# Minibinder substitutions against a Bacillaceae GIY-YIG nuclease family protein

The target is a GIY-YIG nuclease family protein from Bacillaceae.

Target sequence: MELNNYLSLFDDYIVAPGFNRSDISKWFSMNKHKDNNRGVYAILNYKLEILYIGSSIDLRNRVPHHLYQDKLTGYFQDVLLVGIKYVAEGDVTGLERDYIRKLKPKLNKYRYNFRS

Starting minibinder: SKREEYKKDIFKVIKLYFKLYEAIKEGDEEKAEELMSAILKIRFRRIKKSDLSEEDKEYMKKQAKRQVKAFYIKAKKVVEKERKKQ

All structures and binding outcomes here are computed predictions, not measurements.

## Trial 1

Together, R3E and Q67M are computed to be unfavorable, so the starting sequence remains the working design. In binder helix 1, E3 trades arginine's hydrogen bond to the target D11 backbone for a salt bridge with target K32. In helix 3, M67 still rests against target V15 and F19 but cannot reproduce glutamine's hydrogen bonds to the V15 and P17 backbone, a plausible source of the penalty.

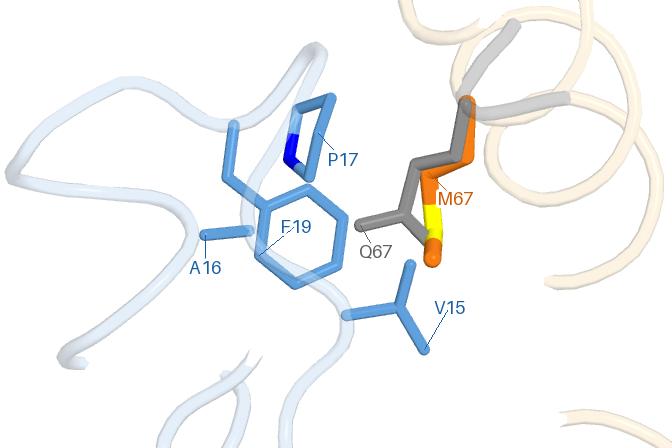
Q67M near target V15, P17 and F19, with the old side chain gray, the new one orange and target residues blue. Dashes in these pictures mark polar contacts in a single prediction; only those that persist from model to model count as bonds in the text.

## Trial 2

The helix 1 pair K7M and L16K is computed to be favorable and enters the working design. M7 replaces a salt bridge to target D11 with packing against the same residue, suggesting that a positive charge is unnecessary here. Position 16 makes no lasting target contact in either form. The contacts do not clearly explain the gain.

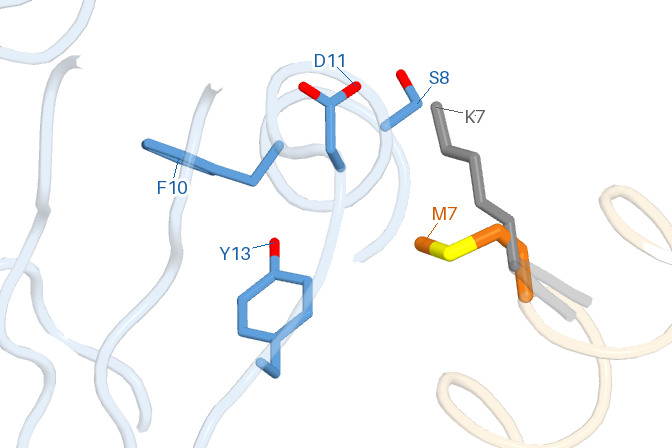
K7M beside target S8, D11 and Y13.

## Trial 3

R3E with K74R is computed to be neutral and is not kept. E3 gives up the hydrogen bond to the target D11 backbone and only grazes target K32. In helix 3, R74 does what lysine did, lying against target Y46 and bonding to the Q77 backbone. Since R3E is tolerated here, Q67M becomes the likelier liability in trial 1.

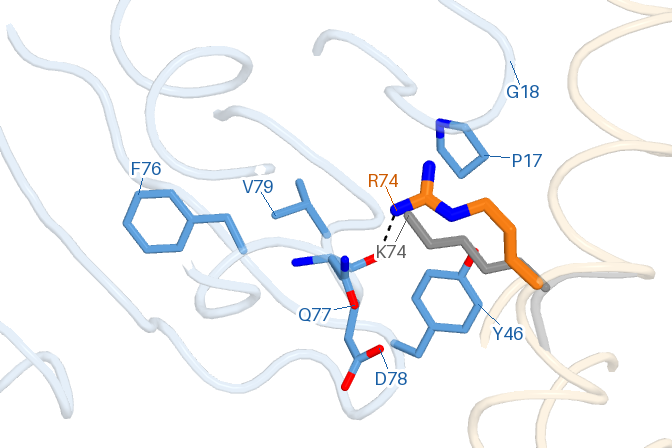
K74R near target Y46, Q77 and D78.

## Trial 4

Combining Y59E and K74N in helix 3 is computed to be strongly unfavorable, and both are dropped. Y59 hydrogen-bonds to target D23 and covers K26 and M30, whereas E59 holds none of these contacts and may be repelled by D23. The shorter N74 loses the bond to the target Q77 backbone and scarcely reaches Y46.

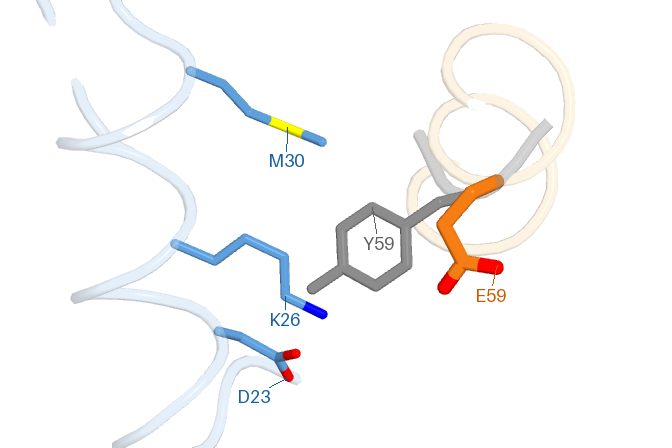
Y59E opposite target D23, K26 and M30.

## Trial 5

D56Y and V78H, both in helix 3, are computed to be highly unfavorable and are set aside. H78 adds a hydrogen bond to target D78, but Y56 lacks aspartate's contact with target M30. Binder Y59 also loses M30, and binder Q63 its bond to target D23. Disruption around M30 may outweigh the new bond.

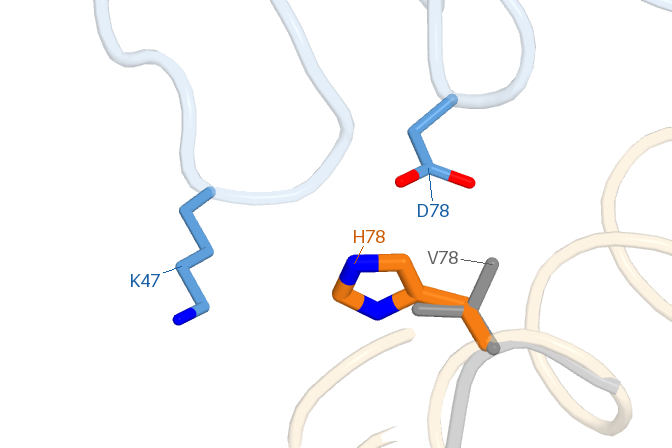
V78H beside target K47 and D78.

## Trial 6

F18E plus Q67V is computed to be very unfavorable, leaving the working design unchanged. In helix 1, the F18 ring lies against target K47 and L48, while glutamate only brushes L48, a poor partner for a charge. V67 retains packing with target V15, P17 and F19 but, like methionine, forfeits the backbone hydrogen bonds. Both losses may contribute.

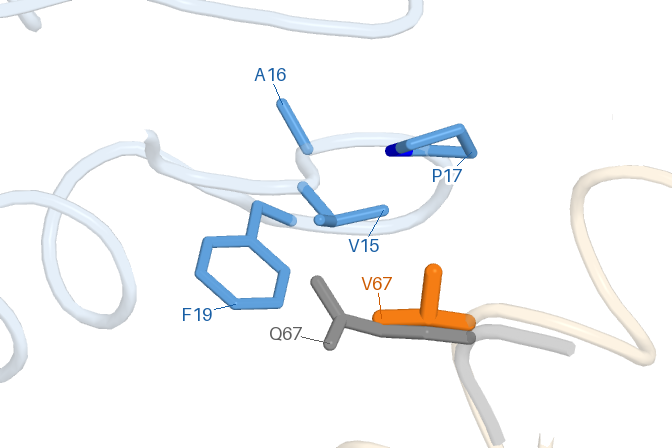
Q67V against target V15, P17 and F19.

## Trial 7

L52Y and Q63T are computed to be favorable as a pair, and both carry forward. In the loop before helix 3, Y52 keeps leucine's contact with target M30, hydrogen-bonds to its backbone and extends to K32. Neighboring binder D51 gains a salt bridge with target K32. In helix 3, T63 still meets target F19 but loses the bond to D23. The better anchored loop probably accounts for the gain.

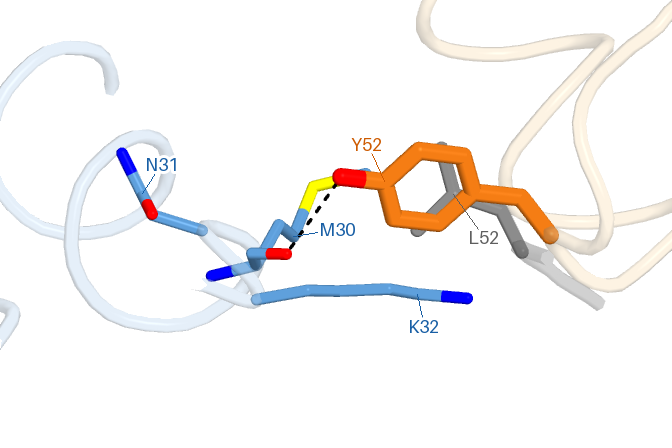
L52Y alongside target M30, N31 and K32.

## Trial 8

F18Y with V78L is computed to be favorable and joins the working design. Y18 preserves the ring's contacts with target K47 and L48 and adds M1. In helix 3, valine hardly reaches target D78, while the longer leucine settles against both D78 and Y46. Broader packing at either site may compensate for binder K74 losing its bond to the target Q77 backbone.

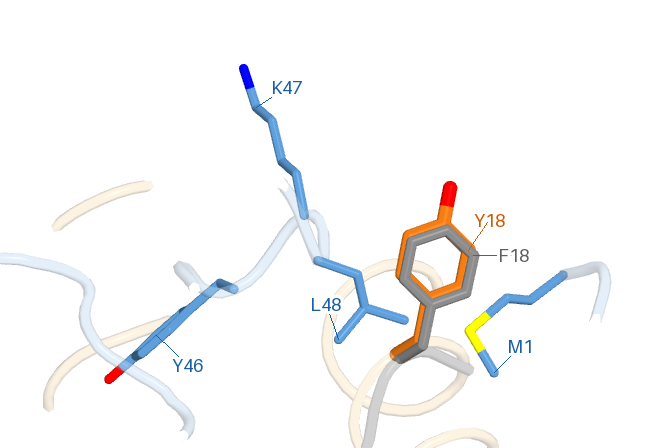
F18Y among target M1, K47 and L48.

## Trial 9

The pairing of R3V and R43P is computed to be neutral, so neither is adopted. V3 loses the bond to the target D11 backbone, and P43, in helix 2, loses arginine's contact with target V15. Binder D56 gains a salt bridge with target K26. Both arginine contacts appear dispensable, although proline is generally a risk inside a helix.

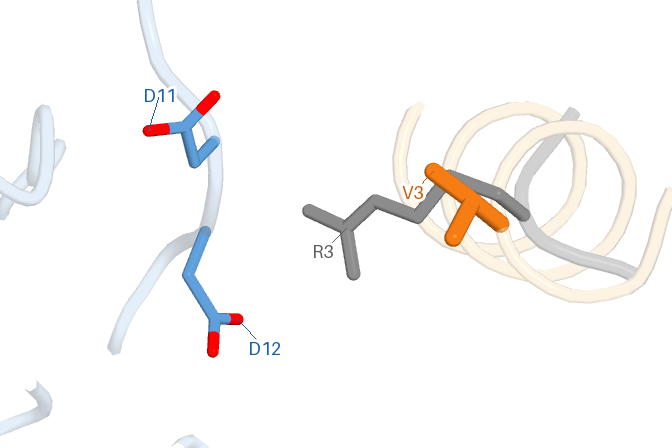
R3V near target D11 and D12.

## Trial 10

I10K and A75W are computed to be strongly unfavorable together and are discarded. In helix 1, K10 exchanges packing against target Y13 for a bond to its backbone and a salt bridge with D12. In helix 3, the bulky W75 meets target P17 and D78, where alanine touched Y46. Binder I14, Y17 and Y18 lose target L48, L80 and K47 respectively, suggesting that the new contacts come at the expense of central packing.

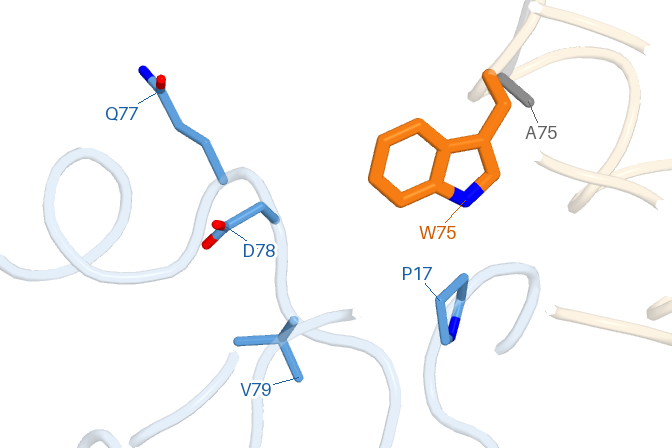
A75W near target P17, Q77 and D78, with the old binder laid onto the new pose.

## Trial 11

In helix 1, R3S with Y21K is computed to be unfavorable and is not retained. S3 has no stable target contact. K21 stays against target Y46 and adds a salt bridge with D78, but the binder shifts, separating its Y6 from target D12 and its M7 from target D11. Given the earlier tolerance at position 3, losing the Y21 ring is the likelier cause.

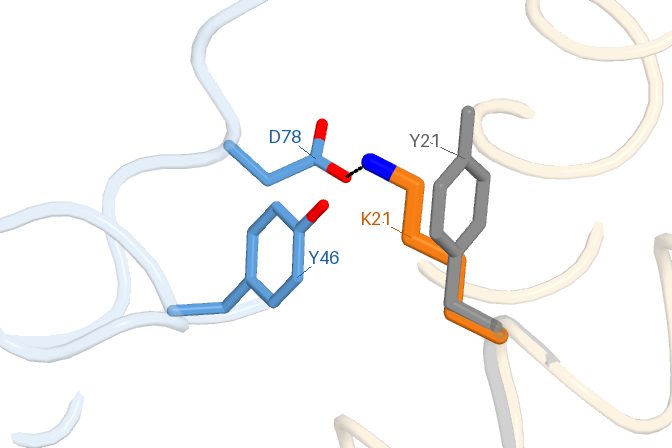
Y21K beside target Y46 and D78, with the old binder laid onto the new pose.

## Trial 12

The helix 1 substitutions Y6N and F11Y are computed to be unfavorable, and the working design stands. Y6 both lies against and hydrogen-bonds to target D12, while the short N6 does neither. Y11 keeps phenylalanine's contact with target L7 and adds a bond to the S8 backbone. The loss at position 6 seems the more probable explanation.

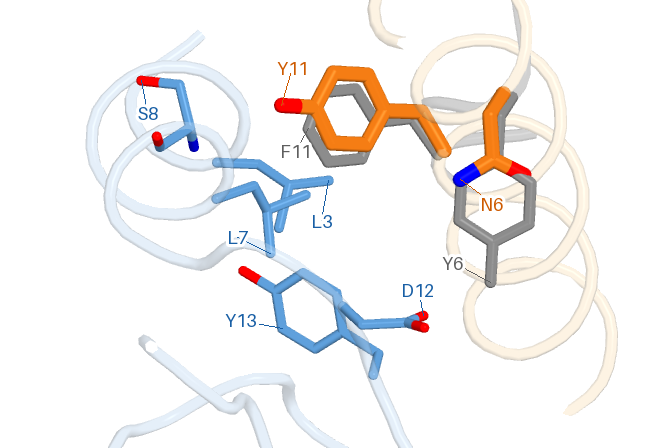
F11Y and Y6N near target L7, S8, D12 and Y13.

## Trial 13

R3K and K15I, also in helix 1, are computed to make little difference and are left out. K3 skims target D11 without arginine's backbone bond. I15 gives up lysine's contact with target M1 and only just reaches N4. Neither original contact seems to contribute much.

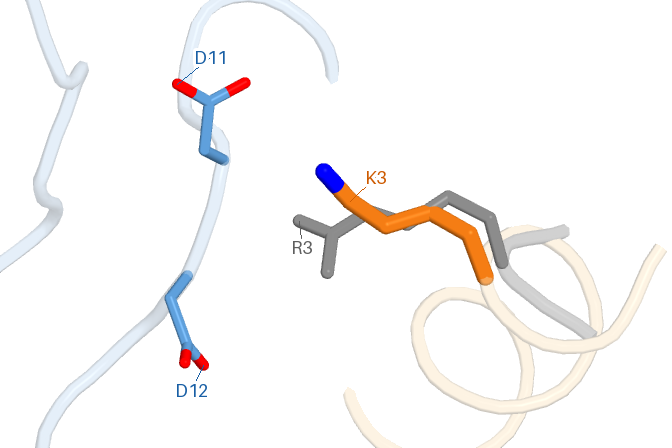
R3K near target D11 and D12.

## Trial 14

Y18V with K74A is computed to be neutral and is not carried forward. V18 retains target L48 but loses M1 and K47. A74 loses target Q77 and has only marginal contact with Y46. This tolerance suggests that nonpolar contact with L48 is enough at position 18, and points to Y59E as the main cost in trial 4.

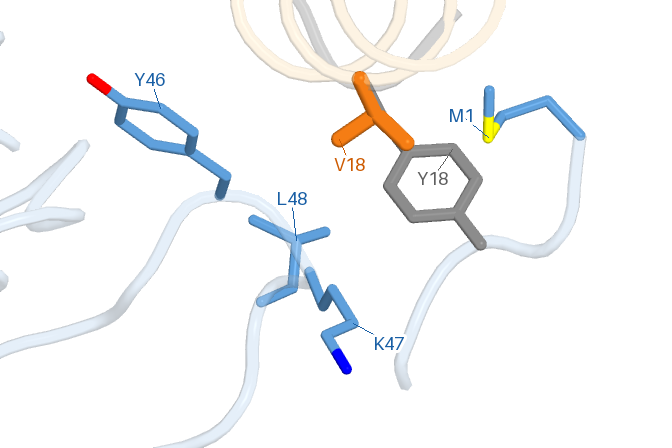
Y18V near target M1, K47 and L48.

## Trial 15

Y18W and R66A are computed to have no clear net effect, so the working design stays. W18 covers target K47 and L48 but not M1, consistent with a site that accepts nonpolar side chains of varied size. In helix 3, A66 gives up arginine's salt bridge with target D23 and its bond to the G18 backbone, apparently at little cost.

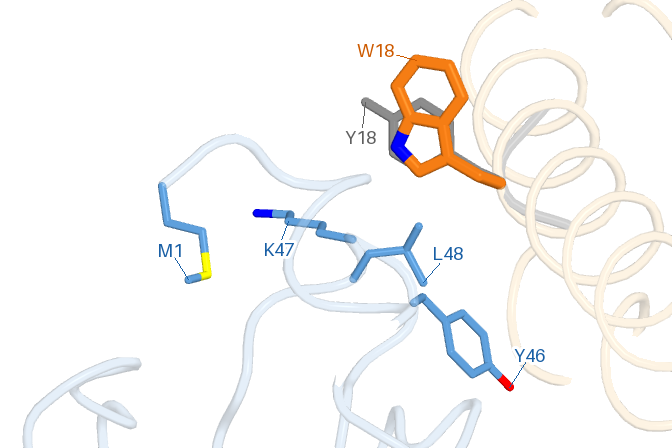
Y18W near target M1, K47 and L48.

## Trial 16

Introducing F11D and K15D into helix 1 is computed to be unfavorable, and neither is kept. The new aspartate at 11 still touches target L7, but puts a charge where a ring met that leucine. D15 loses target M1, as the tolerated isoleucine did. Poorer nonpolar cover of L7, or added negative charge near an acidic stretch of the target, could explain the result.

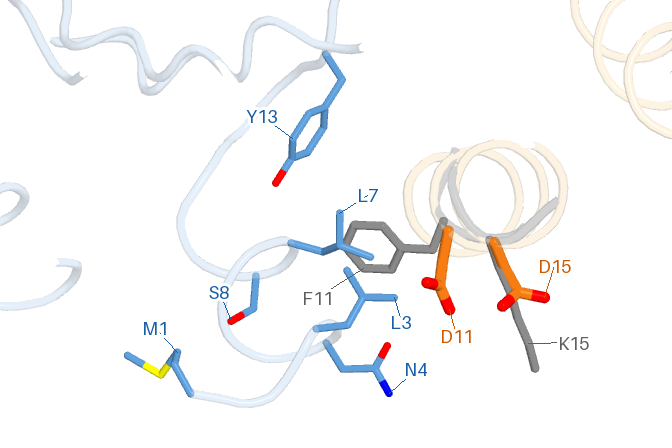
F11D and K15D facing target M1, N4, L7 and S8.

## Trial 17

Y59F with F71M, both in helix 3, is computed to be unfavorable and is not adopted. F59 keeps target K26 and M30 but lacks the hydroxyl that bonds to D23. M71 holds target P17 and L80 but loses Y46. Either the missing hydrogen bond or the missing ring could be responsible.

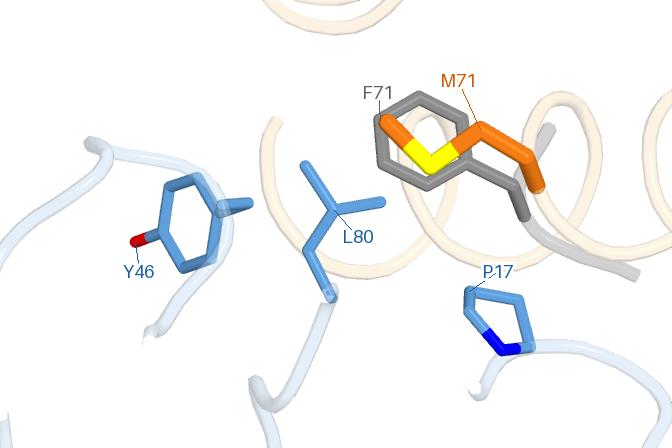
F71M among target P17, Y46 and L80.

## Trial 18

F11W and R66A are computed to be neutral and do not replace the working design. W11 maintains contact with target L7 and extends to S8, so a larger ring appears to fit. A66 again loses target G18 and D23 without an evident penalty.

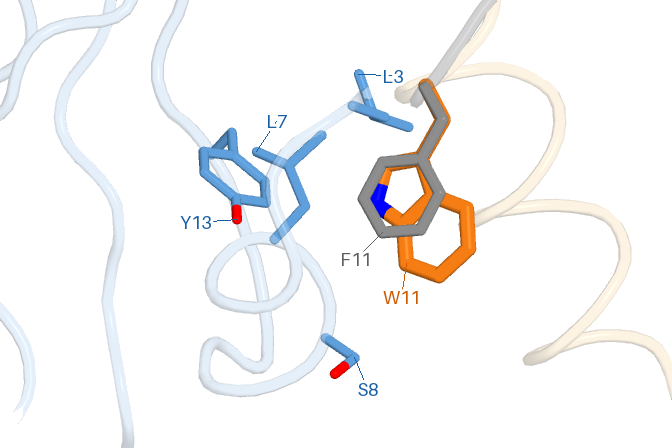
F11W beside target L7, S8 and Y13.

## The final design

The best design overall comes from trial 8 and carries K7M, L16K, F18Y, L52Y, Q63T and V78L. Its predicted binding is far more favorable than that of the start, and its interface is modelled with confidence.

Final sequence: SKREEYMKDIFKVIKKYYKLYEAIKEGDEEKAEELMSAILKIRFRRIKKSDYSEEDKEYMKKTAKRQVKAFYIKAKKLVEKERKKQ

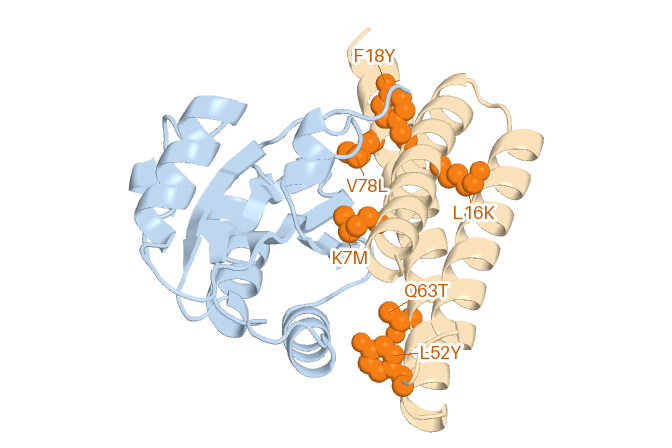
The final complex, with the target pale blue, the binder pale orange and side chains that differ from the start as orange spheres.

## What the predictions favor

Because substitutions come in pairs, individual preferences are inferences. Along binder helix 1, the predictions favor nonpolar and aromatic cover: I10 and I14 at target Y13, a ring at 11 against target L7, Y17 at target V15 and L80, and an uncharged, hydrophobic side chain at 18 against target L48. Binder Y6 and Y21 are worth keeping at target D12 and Y46.

In the loop and helix 3, they favor side chains that combine packing with hydrogen bonding: Y52 at target M30, Y59 at target D23, K26 and M30, and Q67 along the target V15 and P17 backbone. Binder F71, a small residue at 75 and L78 suit the surface around target Y46. Binder positions 3, 66 and 74 appear more forgiving.

The changes to avoid are charges in place of helix 1's packing residues, bulky rings at 56 or 75, and side chains at 59 or 67 that lose the hydrogen bonds. A new salt bridge alone is no reason to expect better binding, particularly when it displaces existing packing.